A binder for this site on prefoldin subunit beta from Aquificota had to satisfy several kinds of chemistry at once. The target offered helices in which nonpolar side chains alternated with charged ones, a loop carrying both acid and base, and strands whose backbone could accept and donate hydrogen bonds. Covering the oily parts risked burying the polar ones without partners. All structures and outcomes described here were computed, and none came from an experiment.

Target sequence: MNNQPTLSESLVLQLQLVRAELEQLERVKEFLKKLEPGRKIYINLGEVMAESNYLEAMQYLEEKEKELRALLLELESKVSASQFKV

Starting 93-residue minibinder: MSEEEILKGYSEEEKAEAREIFSKFEEVKRLSREVKRLRREGKKEEARKVARKFLLKAYQFLIVLNLIAAILPPEYVLYQEKEIKKMIKEVSS

The two are predicted to dock like this:
Amino acid sequence: MNNQPTLSESLVLQLQLVRAELEQLERVKEFLKKLEPGRKIYINLGEVMAESNYLEAMQYLEEKEKELRALLLELESKVSASQFKV
Amino acid sequence: MSEEEILKGYSEEEKAEAREIFSKFEEVKRLSREVKRLRREGKKEEARKVARKFLLKAYQFLIVLNLIAAILPPEYVLYQEKEIKKMIKEVSS
């Protein structure tokens, strides 16, 4: 019997956050298509914001989406494996 | 800088997006205050449940700030990020 529910809870929390980030990515991509011409776009680099543009921002979001979908598959596999290790 | 001043000159689509961000920030702040209140009242189990909800919403909001800063002034985004991280520290301690 596993007396360490925090490990399983940590994987589930990570999975929830990756799913939330993918949902937000999709929402952001749709919003960028609706921006007024000339509206400035910024990318958060941590502690600083860098001005960007539509094409760069979309490329950034698409690359991040690929990374997150790969992580999602990894986390789903780990959660599934933990449920079958009884 | 007030939220009304930020919205000046925005399209209706941009205002809707900004207001959604403002609303999420207010929700995270409300949850932080609720955890503090429940702890002061000695309601430990209720505080733990609200703290878990707060942490999920706070990290989800950090995702929002990290992925959507198209229309908010950079200094306001950094302010919100700093405040959320402070609240996470307080709730997690």

In the starting model, the binder's second helix faced the target's Arg27, Phe31 and Arg39. Its third helix and the following loop ran along the target's helix from Leu17 to Phe31, and its fourth helix rested on Tyr42 and Met49 in the target's strands. Each variant was compared with the parent sequence, the best design up to that point.

The first variant combined Q60E and I71G. Binder Gln60 had rested on target Ala20, and Ile71, in the loop, on target Phe31 and Arg39. The variant was a poorer predicted binder. It yielded no reliable pose, so its contacts could not be read and neither change could be singled out.

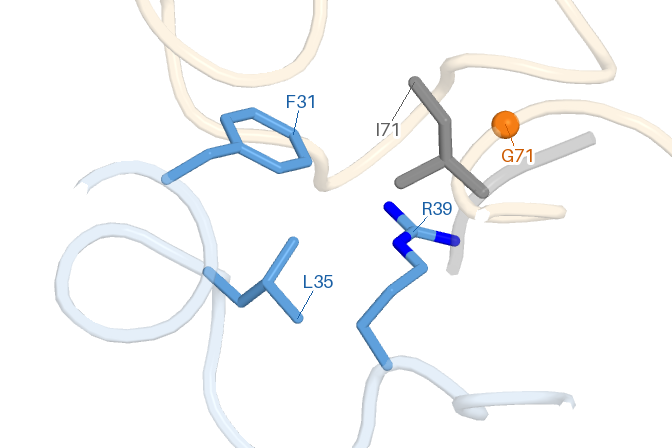
I71G near target Phe31, Leu35 and Arg39, with the variant laid onto the earlier design's pose; the old side chain is gray, the new one orange and the target's residues blue. Each close-up shows one of several predicted models, with close polar atoms joined by dashes; some don't hold up in repeat predictions, and the text doesn't count them.

E17W replaced a glutamate in the binder's second helix that formed a salt bridge with target Arg27 and touched Phe31. Predicted affinity increased, and the variant became the parent sequence. Tryptophan lay against the target's Arg27, Val28 and Phe31, while binder Glu13 and Glu14 also gained contact with Phe31. Covering this largely nonpolar patch with a broad ring was probably worth more than the exposed ion pair.

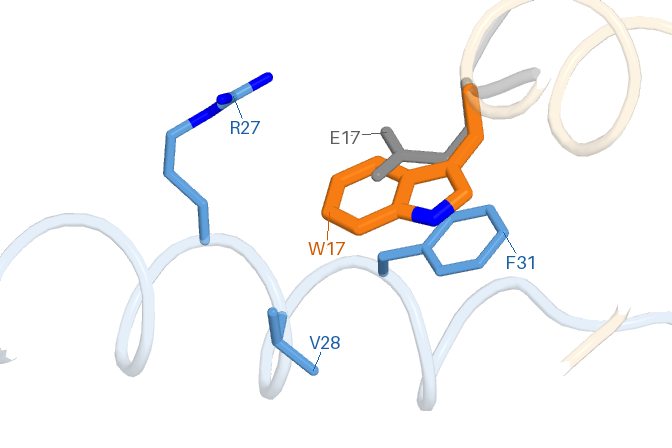
E17W with target Arg27, Val28 and Phe31.

E20Q and A70K were tested together. Binder Glu20 had its own salt bridge to target Arg27, and Ala70 made a backbone hydrogen bond with target Tyr42. The pair was computed to be strongly unfavorable and was dropped. Gln20 found no stable partner, whereas Lys70 kept the backbone bond and reached target Met49 as neighboring loop contacts shifted. Losing the remaining salt bridge to Arg27 was a plausible cost, though the lysine may have contributed.

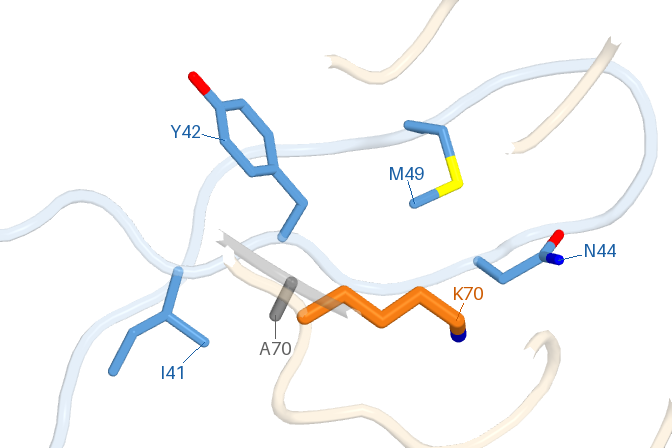
A70K with target Ile41, Tyr42, Asn44 and Met49.

The next variant carried E13K and I71F. Binder Glu13 had touched target Phe31 and paired with Lys34, while Ile71 contacted the target's Phe31, Leu35 and Arg39. The predicted effect was negative. Lys13 only grazed Lys34, and the new phenylalanine kept Leu35 and Arg39 but lost Phe31. Either the charge reversal or a poorly fitting ring could have been responsible.

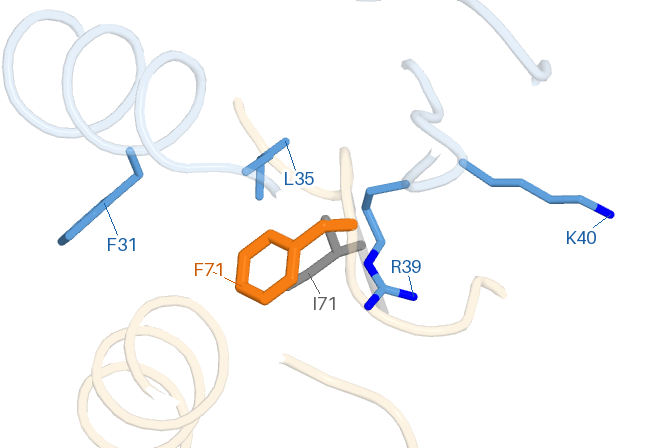
I71F with target Phe31, Leu35, Arg39 and Lys40.

P74E altered a proline in the binder's fourth helix that sat on target Tyr42 and Met49. This change was predicted to destabilize the complex substantially. The glutamate still touched Met49 and hydrogen-bonded to its backbone, but left Tyr42. A flexible, charged side chain was apparently a poor substitute for a rigid, nonpolar ring on this surface.

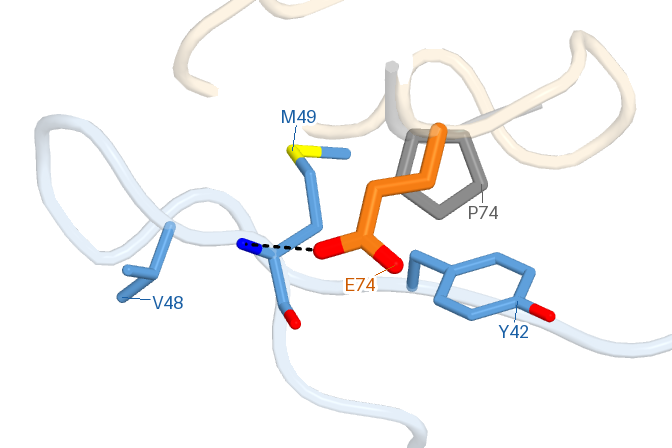
P74E with target Tyr42, Val48 and Met49.

P74V changed the same proline, this time alongside N66Q, which replaced a binder asparagine hydrogen-bonded to target Asn44. Predicted affinity decreased. Valine preserved contact with both Tyr42 and Met49, but the longer Gln66 lost the hydrogen bond and only brushed the target's Asn44 and Tyr60. That lost bond or the absence of proline's backbone constraint might have explained the decline.

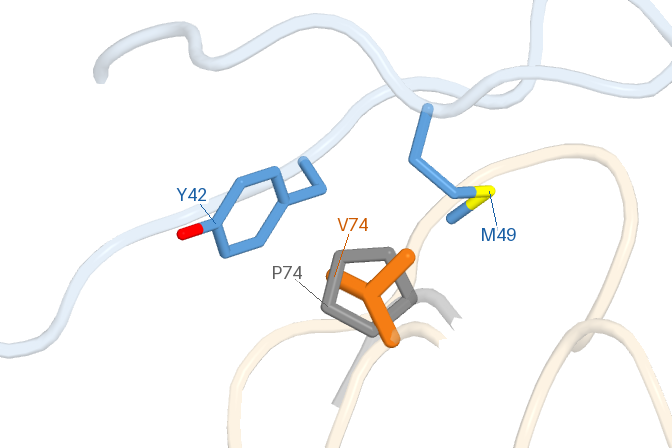
P74V with target Tyr42 and Met49.

Q60T was paired with A70R. In the parent sequence, Gln60 made only glancing contact with target Leu17 and Ala20, and Ala70 held the backbone bond to target Tyr42. The result was a poorer predicted binder. Thr60 remained marginal, while Arg70 retained the bond and added target Met49. The contacts offered no clear explanation.

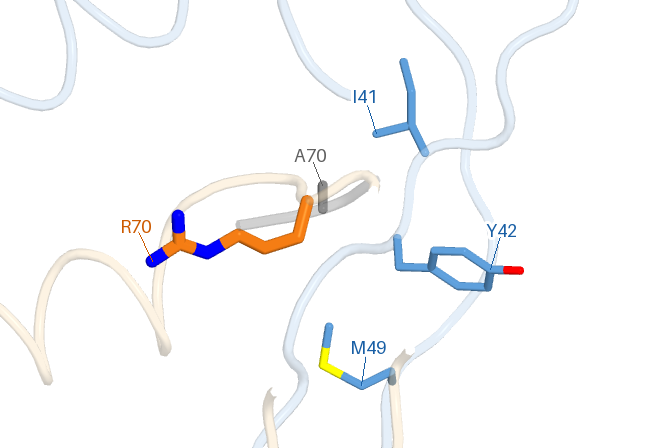
A70R with target Ile41, Tyr42 and Met49.

A70R appeared again with L67M, at a binder loop leucine that lay against target Gln24 and Leu25. Here the predicted effect was strongly negative. Arg70 behaved as before, and Met67 kept Leu25 but traded Gln24 for the target's Glu21. The larger loss suggested that branched leucine fitted better than flexible methionine, although the comparison was imperfect because the earlier variant also carried Q60T.

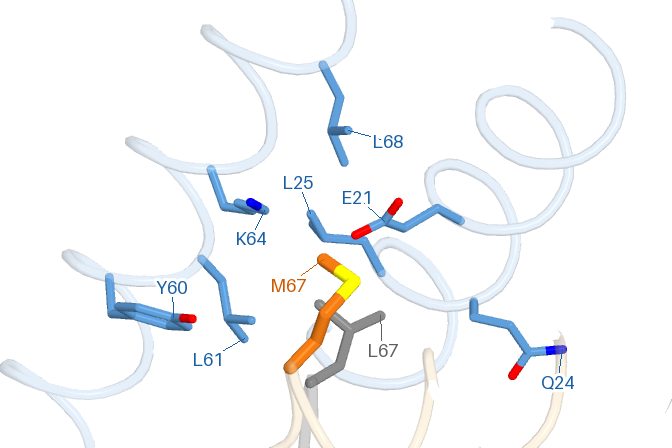
L67M with target Glu21, Gln24, Leu25, Tyr60, Leu61, Lys64 and Leu68.

Y59H and A70P changed a binder tyrosine resting on target Leu17 and the alanine bonded to target Tyr42. Together they were computed to be unfavorable, and the parent sequence was kept. His59 still touched Leu17. Pro70 met the target's Leu35 and Ile41 but lost the backbone bond, as expected of a residue with no amide hydrogen. This was a likely cost, though the smaller, more polar histidine could also have mattered.

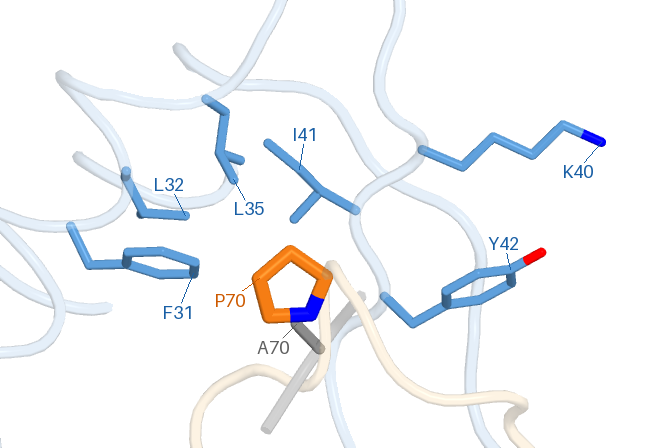
A70P with target Phe31, Leu32, Leu35, Lys40, Ile41 and Tyr42.

I68V and A69H changed adjacent residues in the binder's loop, where Ile68 touched target Val28 and Ala69 had no consistent partner. The pair was predicted to stabilize the complex, and both changes were carried forward. Val68 settled among the target's Leu32, Ala57, Tyr60 and Leu61. His69 touched target Met49 and took over the backbone bond to Tyr42 from binder Ala70, which now met target Leu35. The loop seemed to have shifted into a better fit between helices and strand, an effect that could not be assigned to either change alone.

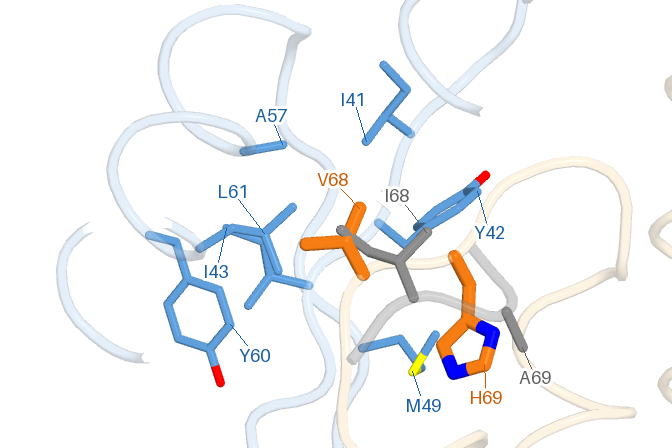
I68V and A69H with target Ile41, Tyr42, Ile43, Met49, Ala57, Tyr60 and Leu61.

E13M and E14R removed two acids from the binder's second helix. Glu13 had paired with target Lys34, while Glu14 formed a salt bridge with target Arg39, hydrogen-bonded to the backbone of Glu36, and touched Phe31 and Leu35. Predicted affinity fell sharply. Met13 contacted Phe31 and Lys34, but Arg14 put a positive charge beside Arg39, and binder Gly9 and Tyr10 lost hold of that arginine. Repulsion and the loss of two salt bridges probably loosened this edge of the interface.

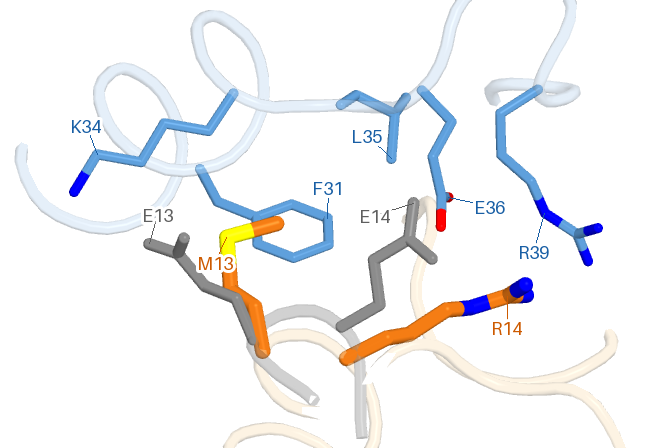
E14R and E13M with target Phe31, Lys34, Leu35, Glu36 and Arg39.

Y10F and Q60K came next, at a binder loop tyrosine lying on target Arg39 and the glutamine that skimmed target Leu17 and Ala20. This variant was a better predicted binder and became the parent sequence. Phe10 kept the Arg39 contact, Lys60 rested on Ala20, and binder Ile63 regained contact with target Gln24. Closer packing along the target's helix may have helped, but the two changes were not separated.

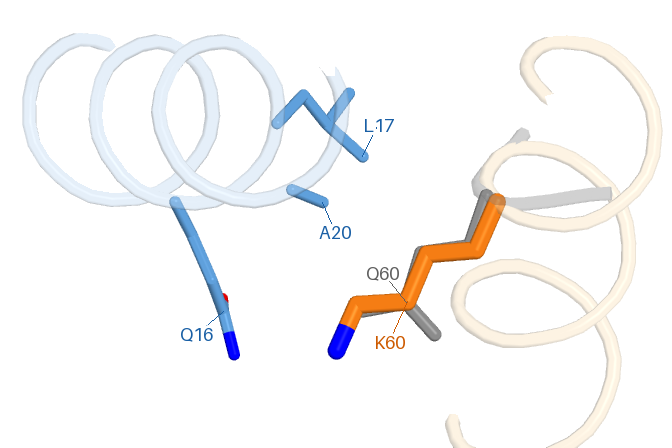
Q60K with target Gln16, Leu17 and Ala20.

F10V and E14K both altered binder residues that met target Arg39, one through its ring and the other through a salt bridge. The combination was predicted to destabilize the complex severely. Val10 made no lasting contact, Lys14 placed like charges together, and binder Gly9, Ser11 and Glu13 all lost contacts. As with E14R, a base where the acid had been probably disrupted the network around the target's loop.

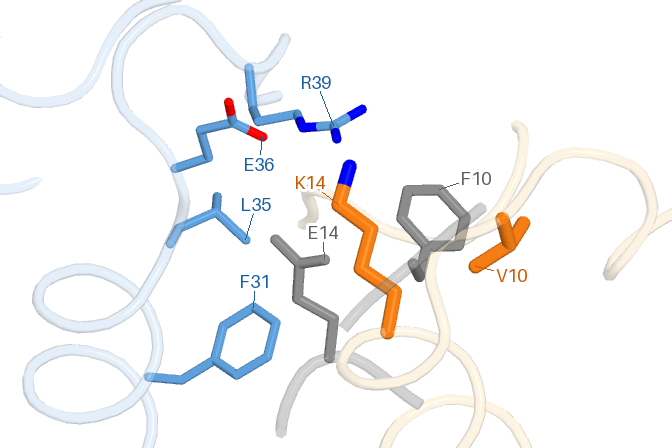
E14K and F10V with target Phe31, Leu35, Glu36 and Arg39.

I63F was combined with E81L. Binder Ile63 had lain against the target's Leu17, Glu21 and Gln24, and Glu81 had hydrogen-bonded to target Asn44. The variant was a much poorer predicted binder. Phe63 left Leu17 and reached the target's Leu25 and Leu68, while binder Leu67 lost target Gln24 and Lys64. Leu81 could not supply the hydrogen bond. Crowding by the ring, the missing polar partner, or both may have been to blame.

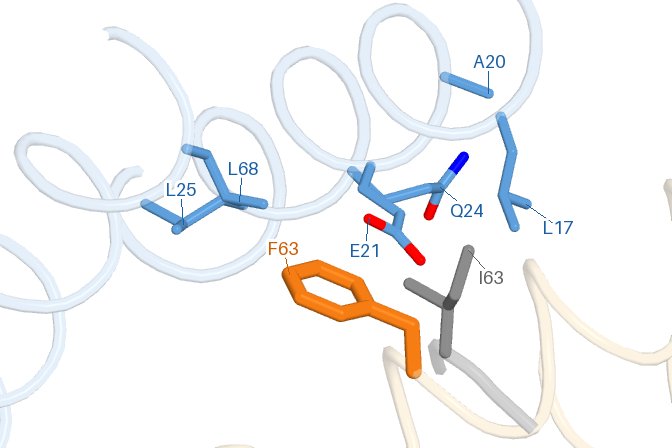
I63F with target Leu17, Ala20, Glu21, Gln24, Leu25 and Leu68.

L56V and L78D replaced two binder leucines. Leu56 lightly touched the target's Leu13, Gln16 and Leu17, and Leu78 covered target Glu47, Val48 and Met49. The predicted effect was negative. Val56 only brushed Leu13, and Asp78 scarcely reached Met49. Both side chains covered less surface, and the aspartate may also have been unwelcome near Glu47.

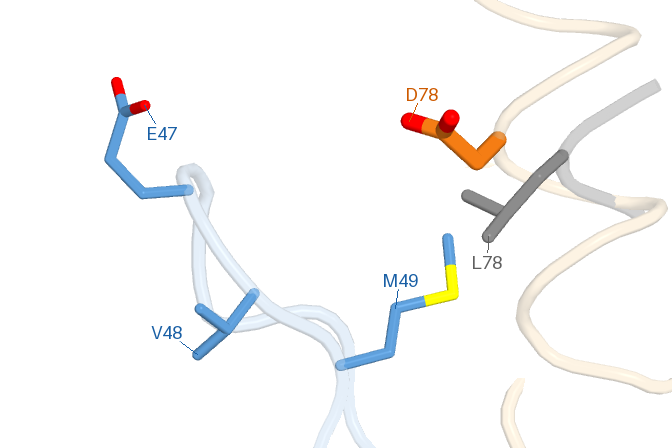
L78D with target Glu47, Val48 and Met49.

W17F exchanged one aromatic residue for another where the binder's tryptophan spanned target Arg27, Val28 and Phe31. The change was computed to be highly unfavorable. Phenylalanine reached only Phe31, and binder Leu67 and Ile71 also lost contacts, including Leu67's backbone bond to target Asn44. The smaller ring apparently could not span the patch.

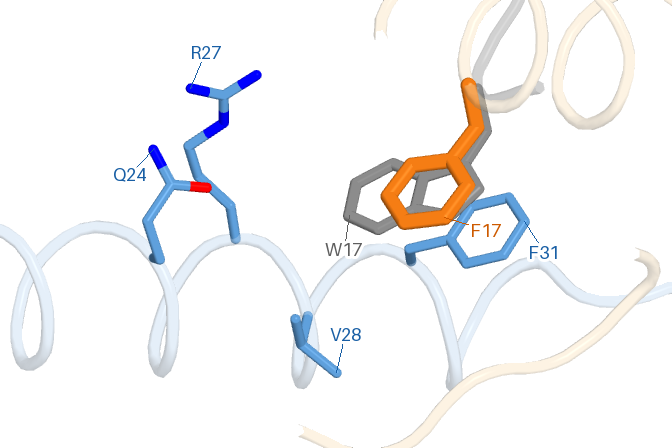
W17F with target Gln24, Arg27, Val28 and Phe31.

W17F was also tried with I71G, at the binder isoleucine that contacted target Phe31 and Leu35. Predicted affinity decreased, though less than with W17F alone. Phe17 again touched only Phe31, and Gly71 merely grazed the target's Arg39 and Lys40. The contacts did not explain why removing a further side chain softened the loss.

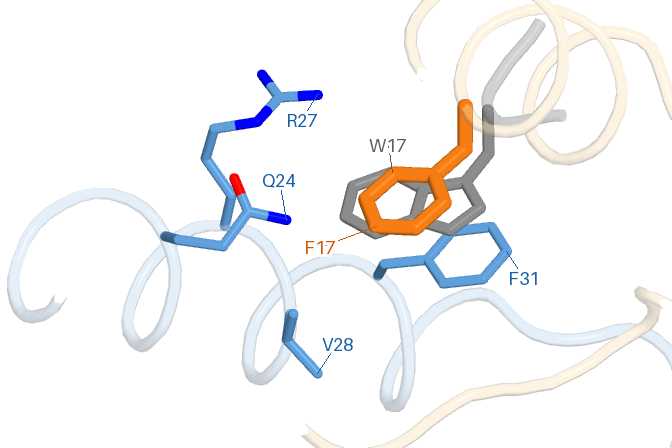
W17F, in the variant also carrying I71G, with target Gln24, Arg27, Val28 and Phe31.

E14N substituted a shorter, neutral amide for the binder glutamate that engaged the target's Phe31, Glu36 and Arg39. The predicted effect was large and negative. Asn14 retained only Phe31, losing both the salt bridge and the bond to Glu36's backbone, and binder Ser11 and Glu13 lost contacts too. Since asparagine introduced no repulsion, glutamate's own charge and reach seemed to be what this position needed.

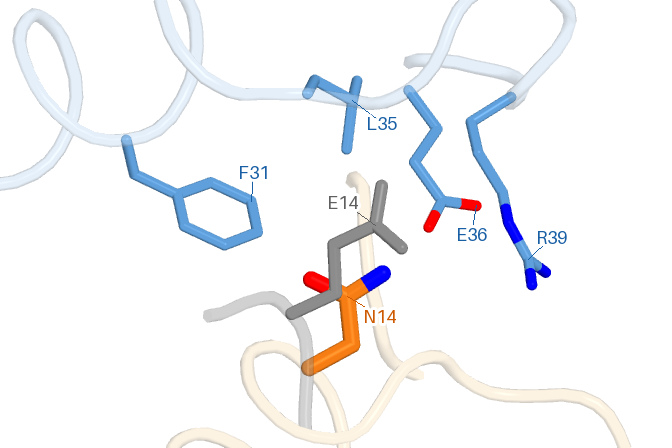
E14N with target Phe31, Leu35, Glu36 and Arg39.

The best design was the parent sequence carrying Y10F, E17W, Q60K, I68V and A69H. It was a far better predicted binder than the starting design, and its interface was modelled with confidence.

Final sequence: MSEEEILKGFSEEEKAWAREIFSKFEEVKRLSREVKRLRREGKKEEARKVARKFLLKAYKFLIVLNLVHAILPPEYVLYQEKEIKKMIKEVSS

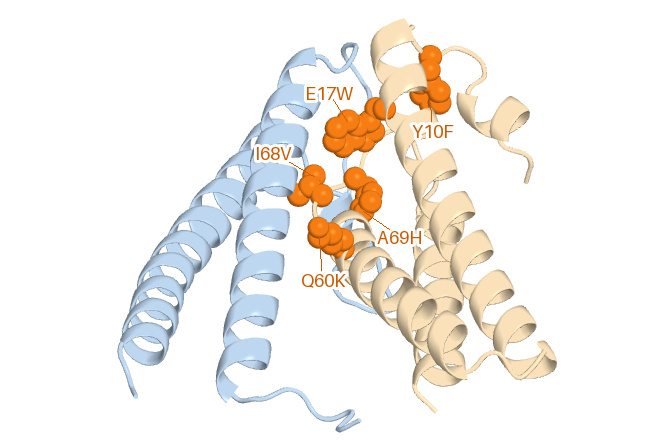
The whole final complex, with the target pale blue, the binder pale orange and the side chains that differ from the start as orange spheres.

The predictions most clearly favored three binder residues, each supported by single changes: Glu14 for the target's Arg39 and Glu36 backbone, Trp17 across the target's Arg27, Val28 and Phe31, and Pro74 on the target's Tyr42 and Met49. They disfavored a base or a short amide at binder position 14, a smaller ring at 17 and an acid at 74.

With less certainty, because the changes came in pairs, they favored a binder loop with Val68 among the target's helices and His69 bonded to the backbone of target Tyr42, flanked by branched nonpolar residues at 63 and 67 and a small alanine at 70. They also favored Phe10 together with Lys60, leucine at 78, acids at 13 and 20 opposite target Lys34 and Arg27, and hydrogen-bonding side chains at 66 and 81 for target Asn44. Variants with a long base or proline at binder position 70, or a ring at 63, were all poorer predicted binders. Overall, the models favored well-fitted cover for the target's nonpolar patches, with acidic partners kept beside its basic residues.